Antibody substitutions against a polymerase beta nucleotidyltransferase domain

The target was a polymerase beta nucleotidyltransferase domain-containing protein from Halanaerobiaceae, possibly represented here by just one domain. The site brought together its N-terminal segment, a short helix and loop further along the chain, and its C-terminal helix and strand. The binder was an antibody Fv, numbered sequentially along each chain. All structures and binding outcomes were computed, and none was checked by experiment.

Target sequence: MQLSKEMINKIEKVLRERNVSKASIFGSYARGDASDNSDIDLLIEPAKKSLFEIAGIKMDLEKALDKEFDVLTYNGLNYSRDAEFKEGVLKEHMIII

Starting Fv: VH: EVQLVESGGGLVQPKGSLKLSCAASGFTFSNYQMNWVRQAPGKGLEWVARILSKSFSYVTYYADSVKDRFTISRDDSQSMLYLQMNNLKTEDTAMYYCVRDREYYWGQGTSVTVSS VL: DIQMTQSPASLSASVGETVTITCRASGNIYDSLAWFQQKQGKSPQLLVYNAGWLDDGVPSRFSGSGSGTQYSLKINSLQPEDFGSYYCQHQLIISWTFGGGTKLEIK

In silico complex, binder last:
């Protein structure tokens, strides 16, 4: 499965409508080893720090693109106790906005 | 060991054309976004063009200074990156580097001189 | 479009001195900044990514810092092999942007 320029633009549009000012793609799509069943891994800085807001962003993305998303925040990444995971995400991420 | 080897540079007249190549080895080429970066003699680094990996449908992006004149492309089966340069100008004179995203491996460069 | 302003353009220093090179972004880049070293006649090599993470094999006398729009590369106790040019770089999915560079010369 591949992300087109149109899909990237749709992701940006959903995020901007939710006043997200910083976002990156990471995981298998950023590494280049995504399969047809891979989720789109997204790292964001939400305008509101609430699980309700993050869930709403996830739902909006999944509806707009008909794809599964895993949404992580920069704060959630910083709380990770897995240093290798944190370093890996920071090396691989591809900034959208 | 990651290796990037550029070739195809040379002397060319203004409005001419030249195609650069970059042979990649030591990694799974299709997984990586690839870039061309240039450096005019005695000047700083200038990003030229980018082609995304297969996961991103090979989407391409260009610096405004080369848009519509240069075309970046790749052949994942041969682990090759290309830069087709058309309508060359004297300001395109530079060392051209092939650069892999993530960990930023650079080739040694290939020299392009655009002169009357 | 984010623009990167790097200073100074050139710098003279002696072996053993400590130097600092700065990079200013025209807007917040959220630590998405790398530093590269280019020795005379060679291609650039990565030193620091994400503002403060040293690449593997880079001596600990190099350090990156900063946030928001202001970033710095510090080189403690300069060695003869540290002389050359230094560049900061910011990237988005759509483009890369380099600072203008700093030429570090032996005094």
């Amino acid at each position: 499965m591949q992300l087109s320029k149109e899909m990237i633009n749709k992701i940006e549009k959903v995020l901007r409508e939710r006043n997200v000012s910083k976002a990156s793609i990471f995981g298998s799509y950023a590494r280049g080893d995504a399969s047809d069943n891979s989720d789109i891994d997204l790292l964001i800085e939400p305008a509101k720090k609430s699980l309700f807001e993050i869930a709403g962003i996830k739902m909006d993305l999944e509806k707009a693109l008909d794809k599964e998303f895993d949404v992580l925040t920069y704060n959630g990444l910083n709380y990770s106790r897995d240093a290798e995971f944190k370093e890996g995400v920071l090396k691989e991420h591809m900034i959208i906005i | 060991e990651v290796q990037l080897v550029e070739s195809g540079g040379g002397l060319v007249q203004p409005k001419g054309s030249l195609k650069l190549s970059c042979a990649a080895s030591g990694f799974t080429f299709s997984n990586y976004q690839m870039n061309w970066v240039r450096q005019a003699p005695g000047k700083g680094l200038e990003w030229v063009a980018r082609i995304l990996s297969k996961s991103f449908s090979y989407v391409t992006y260009y610096a405004d200074s080369v848009k519509d004149r240069f075309t970046i492309s790749r052949d994942d089966s041969q682990s090759m990156l290309y830069l087709q340069m058309n309508n060359l100008k004297t300001e395109d004179t530079a060392m051209y580097y092939c650069v892999r995203d993530r960990e930023y491996y650079w080739g040694q460069g290939t020299s392009v001189t655009v002169s009357s | 479009d984010i623009q990167m302003t790097q200073s100074p353009a050139s710098l003279s220093a002696s072996v053993g001195e400590t130097v600092t090179i700065t990079c200013r972004a025209s807007g917040n880049i959220y630590d998405s900044l790398a530093w590269f070293q280019q020795k005379q006649g060679k291609s650039p090599q990565l030193l620091v990514y994400n503002a403060g993470w040293l690449d593997d094999g880079v001596p600990s006398r190099f350090s990156g810092s900063g946030s928001g729009t202001q970033y710095s590369l510090k080189i403690n106790s300069l060695q003869p092999e540290d002389f050359g040019s230094y560049y900061c770089q910011h990237q988005l999915i759509i483009s890369w942007t380099f600072g203008g560079g700093t030429k570090l010369e032996i005094k």

At the start, heavy CDR-H2 lay against target Q2, L3 and Y29, while CDR-H3 reached target A30, R31 and E92. The light chain covered target K22 and the stretch from E87 to I95. Each mutant was made from, and compared with, the working design, meaning the best one so far.

With heavy R102W and light N50V, predicted binding weakened sharply. Heavy R102 had hydrogen-bonded to the backbone of target A30 and R31 and rested against R31 and E92. Light N50 had contacted target L90 and bonded to its backbone. The mutant could not be placed reliably. Both substitutions made polar side chains more hydrophobic, so lost hydrogen bonding was plausible, but their effects were not separable.

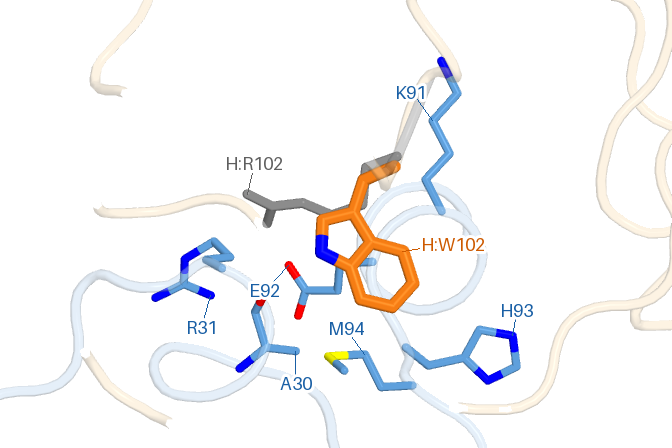
Heavy R102W overlaid on the earlier pose near target A30, R31 and E92, with the old side chain gray, the new one orange and target residues blue. Dashes in these pictures mark polar contacts in a single prediction; the text goes by what most predictions agree on, which may be fewer bonds.

The mutant carrying heavy F56W and S57Y was predicted to fall far short of the working design. In CDR-H2, F56 had nestled among target L3, I8, I25, Y29, A30 and M94, while S57 hydrogen-bonded to target Q2 and the L3 backbone. No dependable pose emerged. Enlarging both neighbours may have crowded this hydrophobic patch.

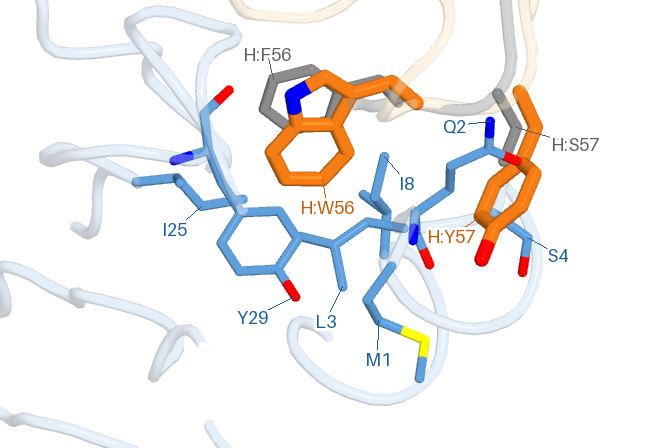
Heavy F56W and S57Y overlaid on the earlier pose near target Q2, L3, I8 and Y29.

The outcome of heavy R102F alone was a large predicted loss of binding. The new contacts were uncertain, but phenylalanine's side chain could not donate hydrogen bonds to the target backbone at A30 and R31. It also removed a positive charge beside target E92.

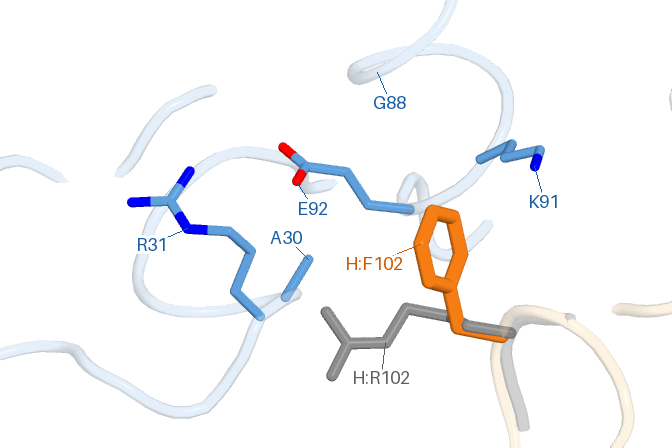
Heavy R102F overlaid on the earlier pose near target A30, R31 and E92.

Given heavy R50Y and light S32P, computed binding dropped steeply. Heavy R50 in CDR-H2 had only grazed target M94, as light S32 in CDR-L1 had grazed target I95. The mutant had no reliable pose, and such faint contacts did not explain the loss. A bulky ring or a backbone-restricting proline might have reshaped the loops.

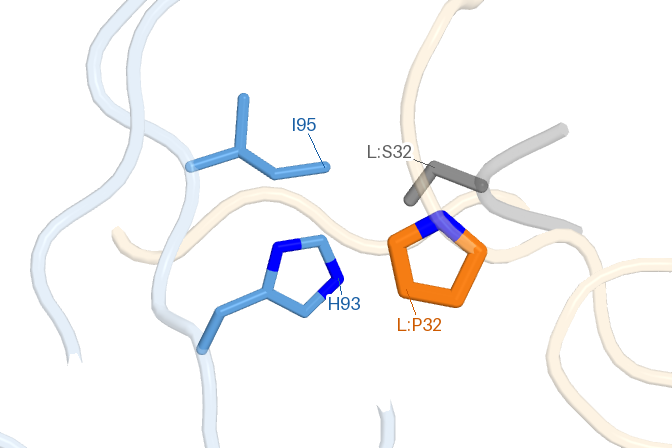
Light S32P overlaid on the earlier pose near target H93 and I95.

By the model's reckoning, heavy R50D was a much weaker binder than the working design. It swapped a long positive side chain for a short negative one and left the complex uncertain. Since arginine had hardly met target M94, its role may have been to support the antibody's own binding surface.

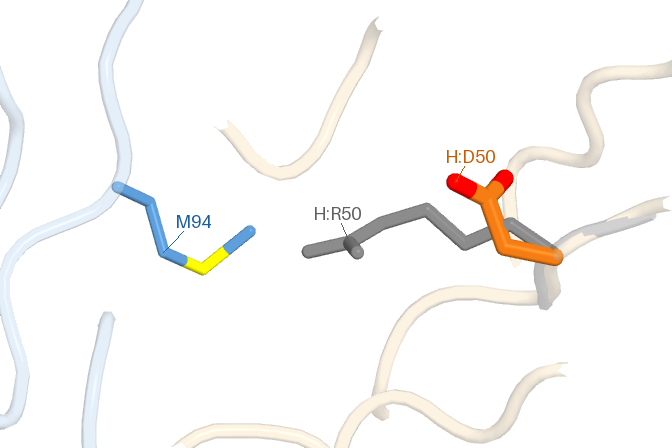
Heavy R50D overlaid on the earlier pose near target M94.

With heavy F56L and light L92I, predicted binding improved. Heavy L56 kept the contacts with target L3, Y29 and M94 but gave up I8, I25 and A30. In CDR-L3, light I92 lay against target I95 as leucine had, and neighbouring light I93 gained contact with target I96. Both positions stayed hydrophobic, and the new shapes may have let the loops settle better, although neither substitution could be credited separately. This mutant became the working design.

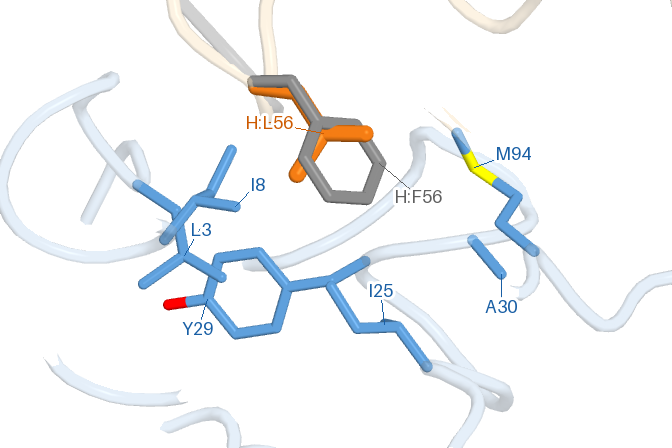
Heavy F56L among target L3, I8, I25, Y29, A30 and M94.

The mutant combining heavy R50D and light Y30S was expected to underperform the new working design by a wide margin. Light Y30 in CDR-L1 had leaned on target S21 and K22, with a backbone hydrogen bond to K22. No trustworthy pose was found. Heavy R50D had already been damaging by itself, so this said little about the serine.

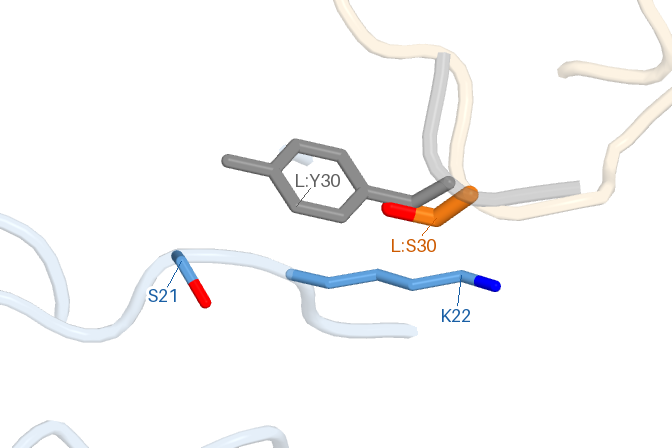
Light Y30S overlaid on the earlier pose near target S21 and K22.

The outcome of heavy R102F on this working design was again a large predicted loss. Here arginine had bonded to the target R31 backbone and lain against R31 and E92, whereas the mutant could not be positioned with confidence. The substitutions carried forward had apparently not made the arginine dispensable.

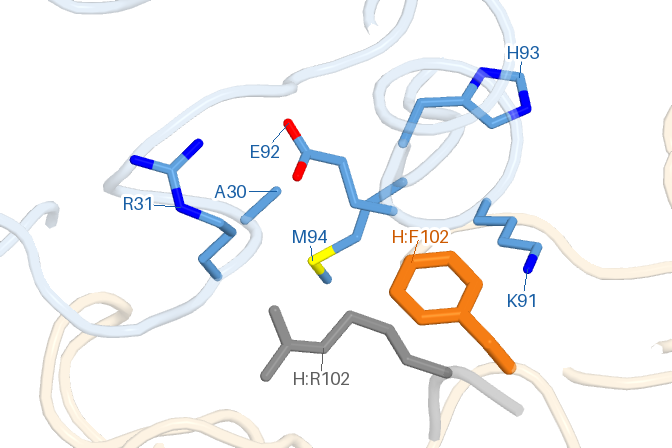
Heavy R102F overlaid on the earlier pose near target R31, E92 and M94.

Given light Y30S alone, computed binding rose. Serine lost tyrosine's contact with target S21 but still met target K22 and kept the backbone hydrogen bond, which needed no aromatic ring. The contacts did not explain the gain, though a smaller polar residue may have fitted this spot more easily. Light Y30S joined heavy F56L and light L92I in the working design.

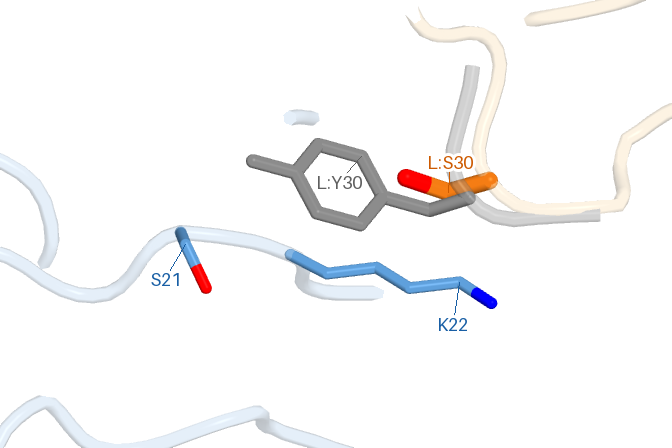
Light Y30S beside target S21 and K22.

The model rated heavy V59F a far weaker binder than the working design. Valine in CDR-H2 had rested against target K5, and the mutant's placement was unreliable. A compact side chain can sit along lysine's hydrocarbon stem, where a phenyl ring may have lacked room.

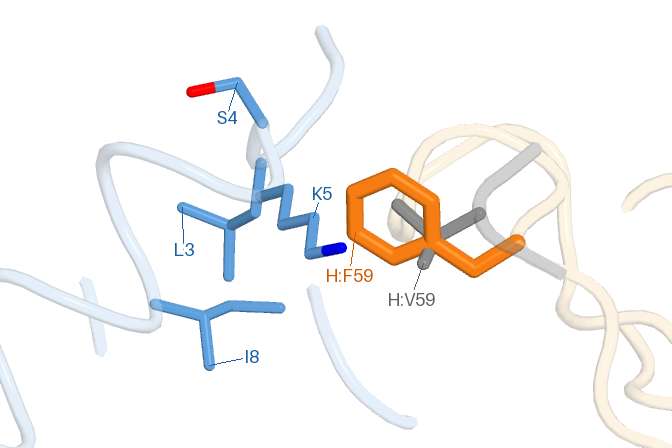
Heavy V59F near target L3, S4, K5 and I8.

With heavy R50K, predicted binding weakened greatly. Arginine's glancing touch on target M94 gave way to no consistent target contact, and light N50 stopped packing against target L90. Lysine kept the charge, so charge alone seemed insufficient. Together with the tyrosine and aspartate mutants, this suggested that arginine's shape or hydrogen bonding helped organize the binding surface.

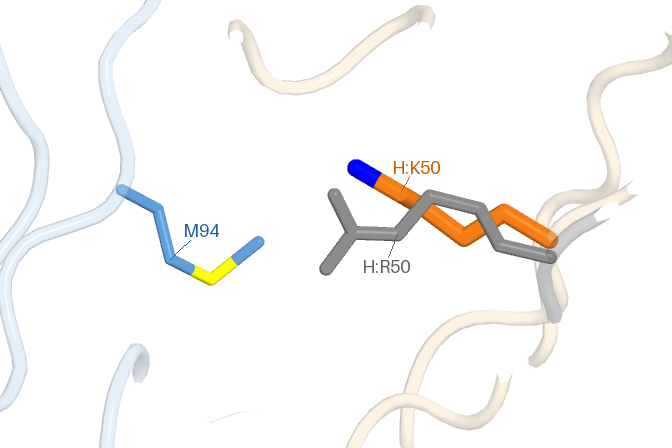
Heavy R50K near target M94.

The mutant with heavy N31W and L52I was predicted to trail the working design badly. N31 in CDR-H1 had sat against target G32, and L52 in CDR-H2 had only brushed target M94. No credible pose resulted. Tryptophan may have been too large beside the glycine loop, or isoleucine's branching may have disturbed CDR-H2.

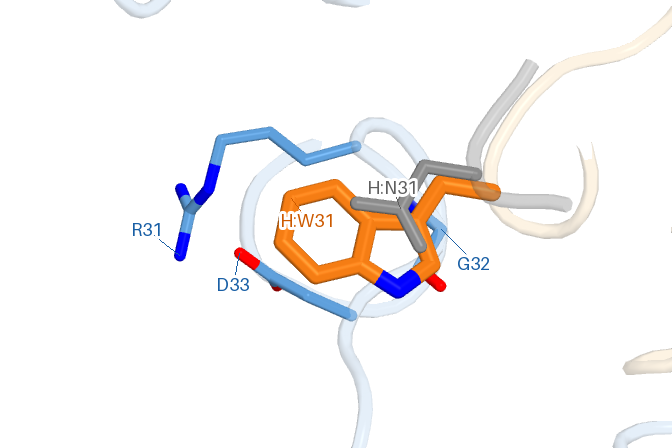
Heavy N31W overlaid on the earlier pose near target R31, G32 and D33.

The outcome of heavy R102H was a large loss of computed binding. Histidine still touched target E92, but it lost target R31 and hydrogen-bonded to the target K91 backbone instead. Being shorter and mostly neutral, it apparently could not span R31 and E92 as arginine had, and the new bond did not compensate.

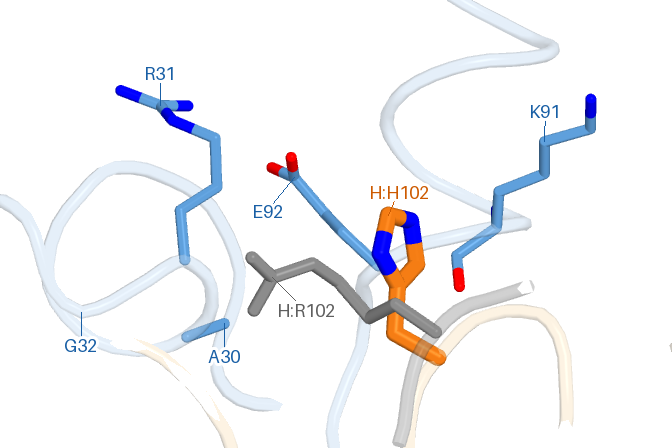
Heavy R102H near target R31, K91 and E92.

Given heavy R102D, predicted binding fell heavily. The pose was uncertain, but aspartate lacked the reach and donor groups for arginine's bond to the target R31 backbone. It would also have put a negative charge near target E92.

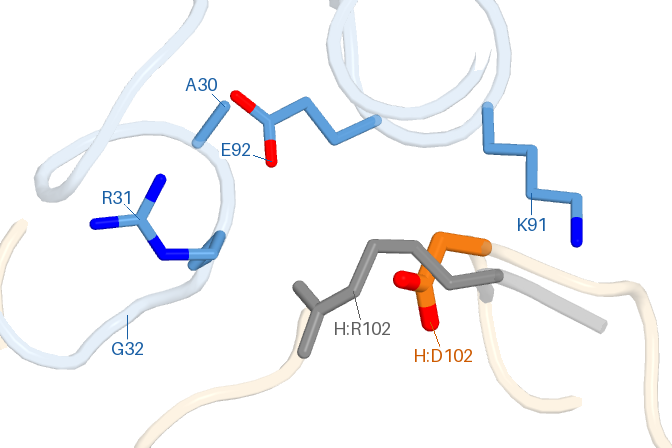
Heavy R102D overlaid on the earlier pose near target R31, K91 and E92.

By the model's reckoning, heavy Q33W with light I93E was a much weaker binder. Heavy Q33 in CDR-H1 had contacted target M94. Light I93 had lain along target M94, I95 and I96, pairing backbone to backbone with I95. The mutant found no reliable placement. Either a charge against this hydrophobic strand or extra bulk beside M94 could have been responsible.

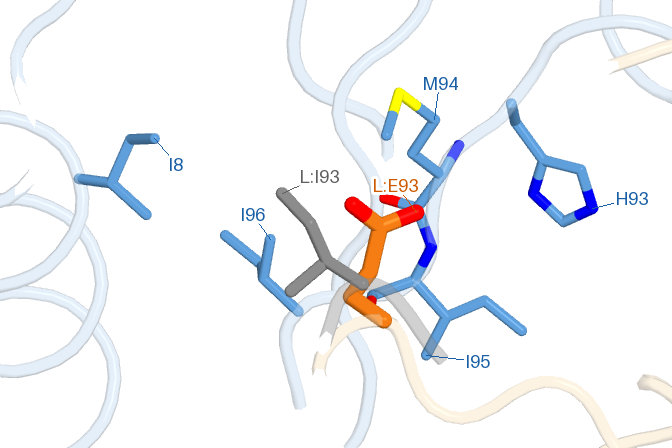
Light I93E overlaid on the earlier pose near target M94, I95 and I96.

With heavy N31E and S55R, predicted binding weakened severely. Heavy N31 had touched target G32. Heavy S55 had tucked against target Y29 and G32, hydrogen-bonding to the backbone of G32 and A34 and pairing its own backbone with that of target L3. The new contacts could not be established. Arginine was probably too large for that niche, and glutamate may have been repelled by target D33, but neither was tested alone.

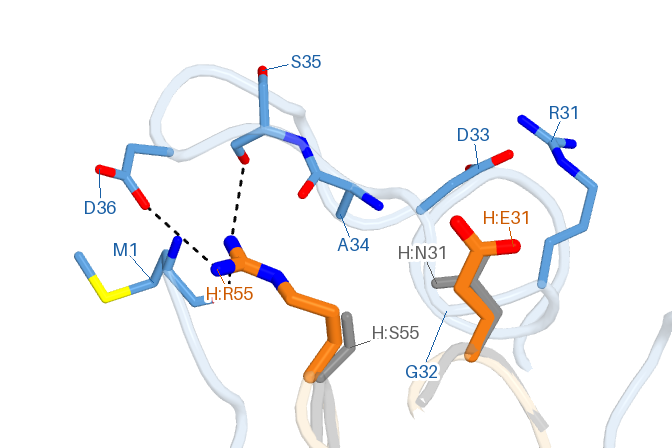
Heavy S55R and N31E near target R31, G32, D33 and A34.

The mutant carrying heavy R102F and light W53L was expected to bind far less well than the working design. Heavy F102 lay against target A30, E92 and M94, without arginine's bond to R31. In CDR-L2, light L53 kept target L90 but lost tryptophan's reach to K86 and E87. Light Y49 also lost contact with target L90, and light N50 lost its hydrogen bonds to the L90 backbone and target H93. Since heavy R102F was costly alone, the share due to light W53L remained unknown.

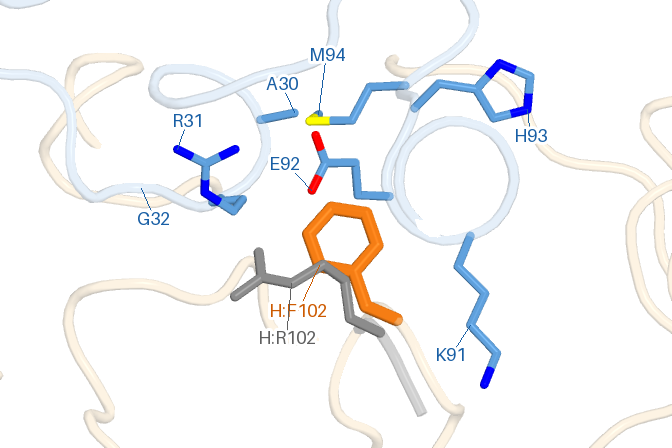
Heavy R102F near target A30, R31, E92 and M94.

The best design overall carried heavy F56L, light L92I and light Y30S. Its interface was modelled with confidence, and it was predicted to bind far better than the starting Fv.

Final Fv: VH: EVQLVESGGGLVQPKGSLKLSCAASGFTFSNYQMNWVRQAPGKGLEWVARILSKSLSYVTYYADSVKDRFTISRDDSQSMLYLQMNNLKTEDTAMYYCVRDREYYWGQGTSVTVSS VL: DIQMTQSPASLSASVGETVTITCRASGNISDSLAWFQQKQGKSPQLLVYNAGWLDDGVPSRFSGSGSGTQYSLKINSLQPEDFGSYYCQHQIIISWTFGGGTKLEIK

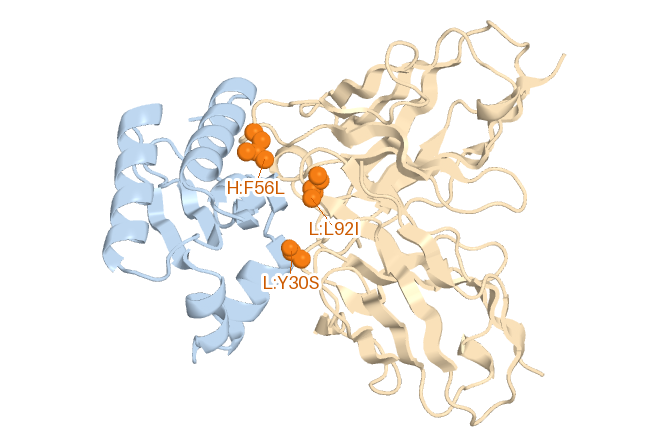
The final complex, with the target pale blue, the binder pale orange and side chains that differ from the start as orange spheres.

The predictions favored a binder that combined backbone hydrogen bonds with moderately sized hydrophobic side chains. Heavy L56 covered target L3, Y29 and M94, while light I92 and I93 lined the target strand from M94 to I96. Small residues suited the remaining close approaches: serine at heavy 55 and 57 by the target's N-terminal backbone, valine at heavy 59 against target K5, and serine at light 30 by target K22. Light Y49, N50 and W53 gathered around target L90, and light D56 formed a salt bridge with target K91 despite lying near E87, though none of these was varied alone.

Above all, the predictions favored arginine at heavy 102, spanning target R31 and E92, and at heavy 50, despite its scant target contact. They disfavored every replacement tried for either arginine, as well as a ring at heavy 59. Less certainly, because the substitutions came in pairs, they argued against added bulk at heavy 31, 33 and 55 to 57, proline at light 32, and charge against the target's hydrophobic C-terminal strand.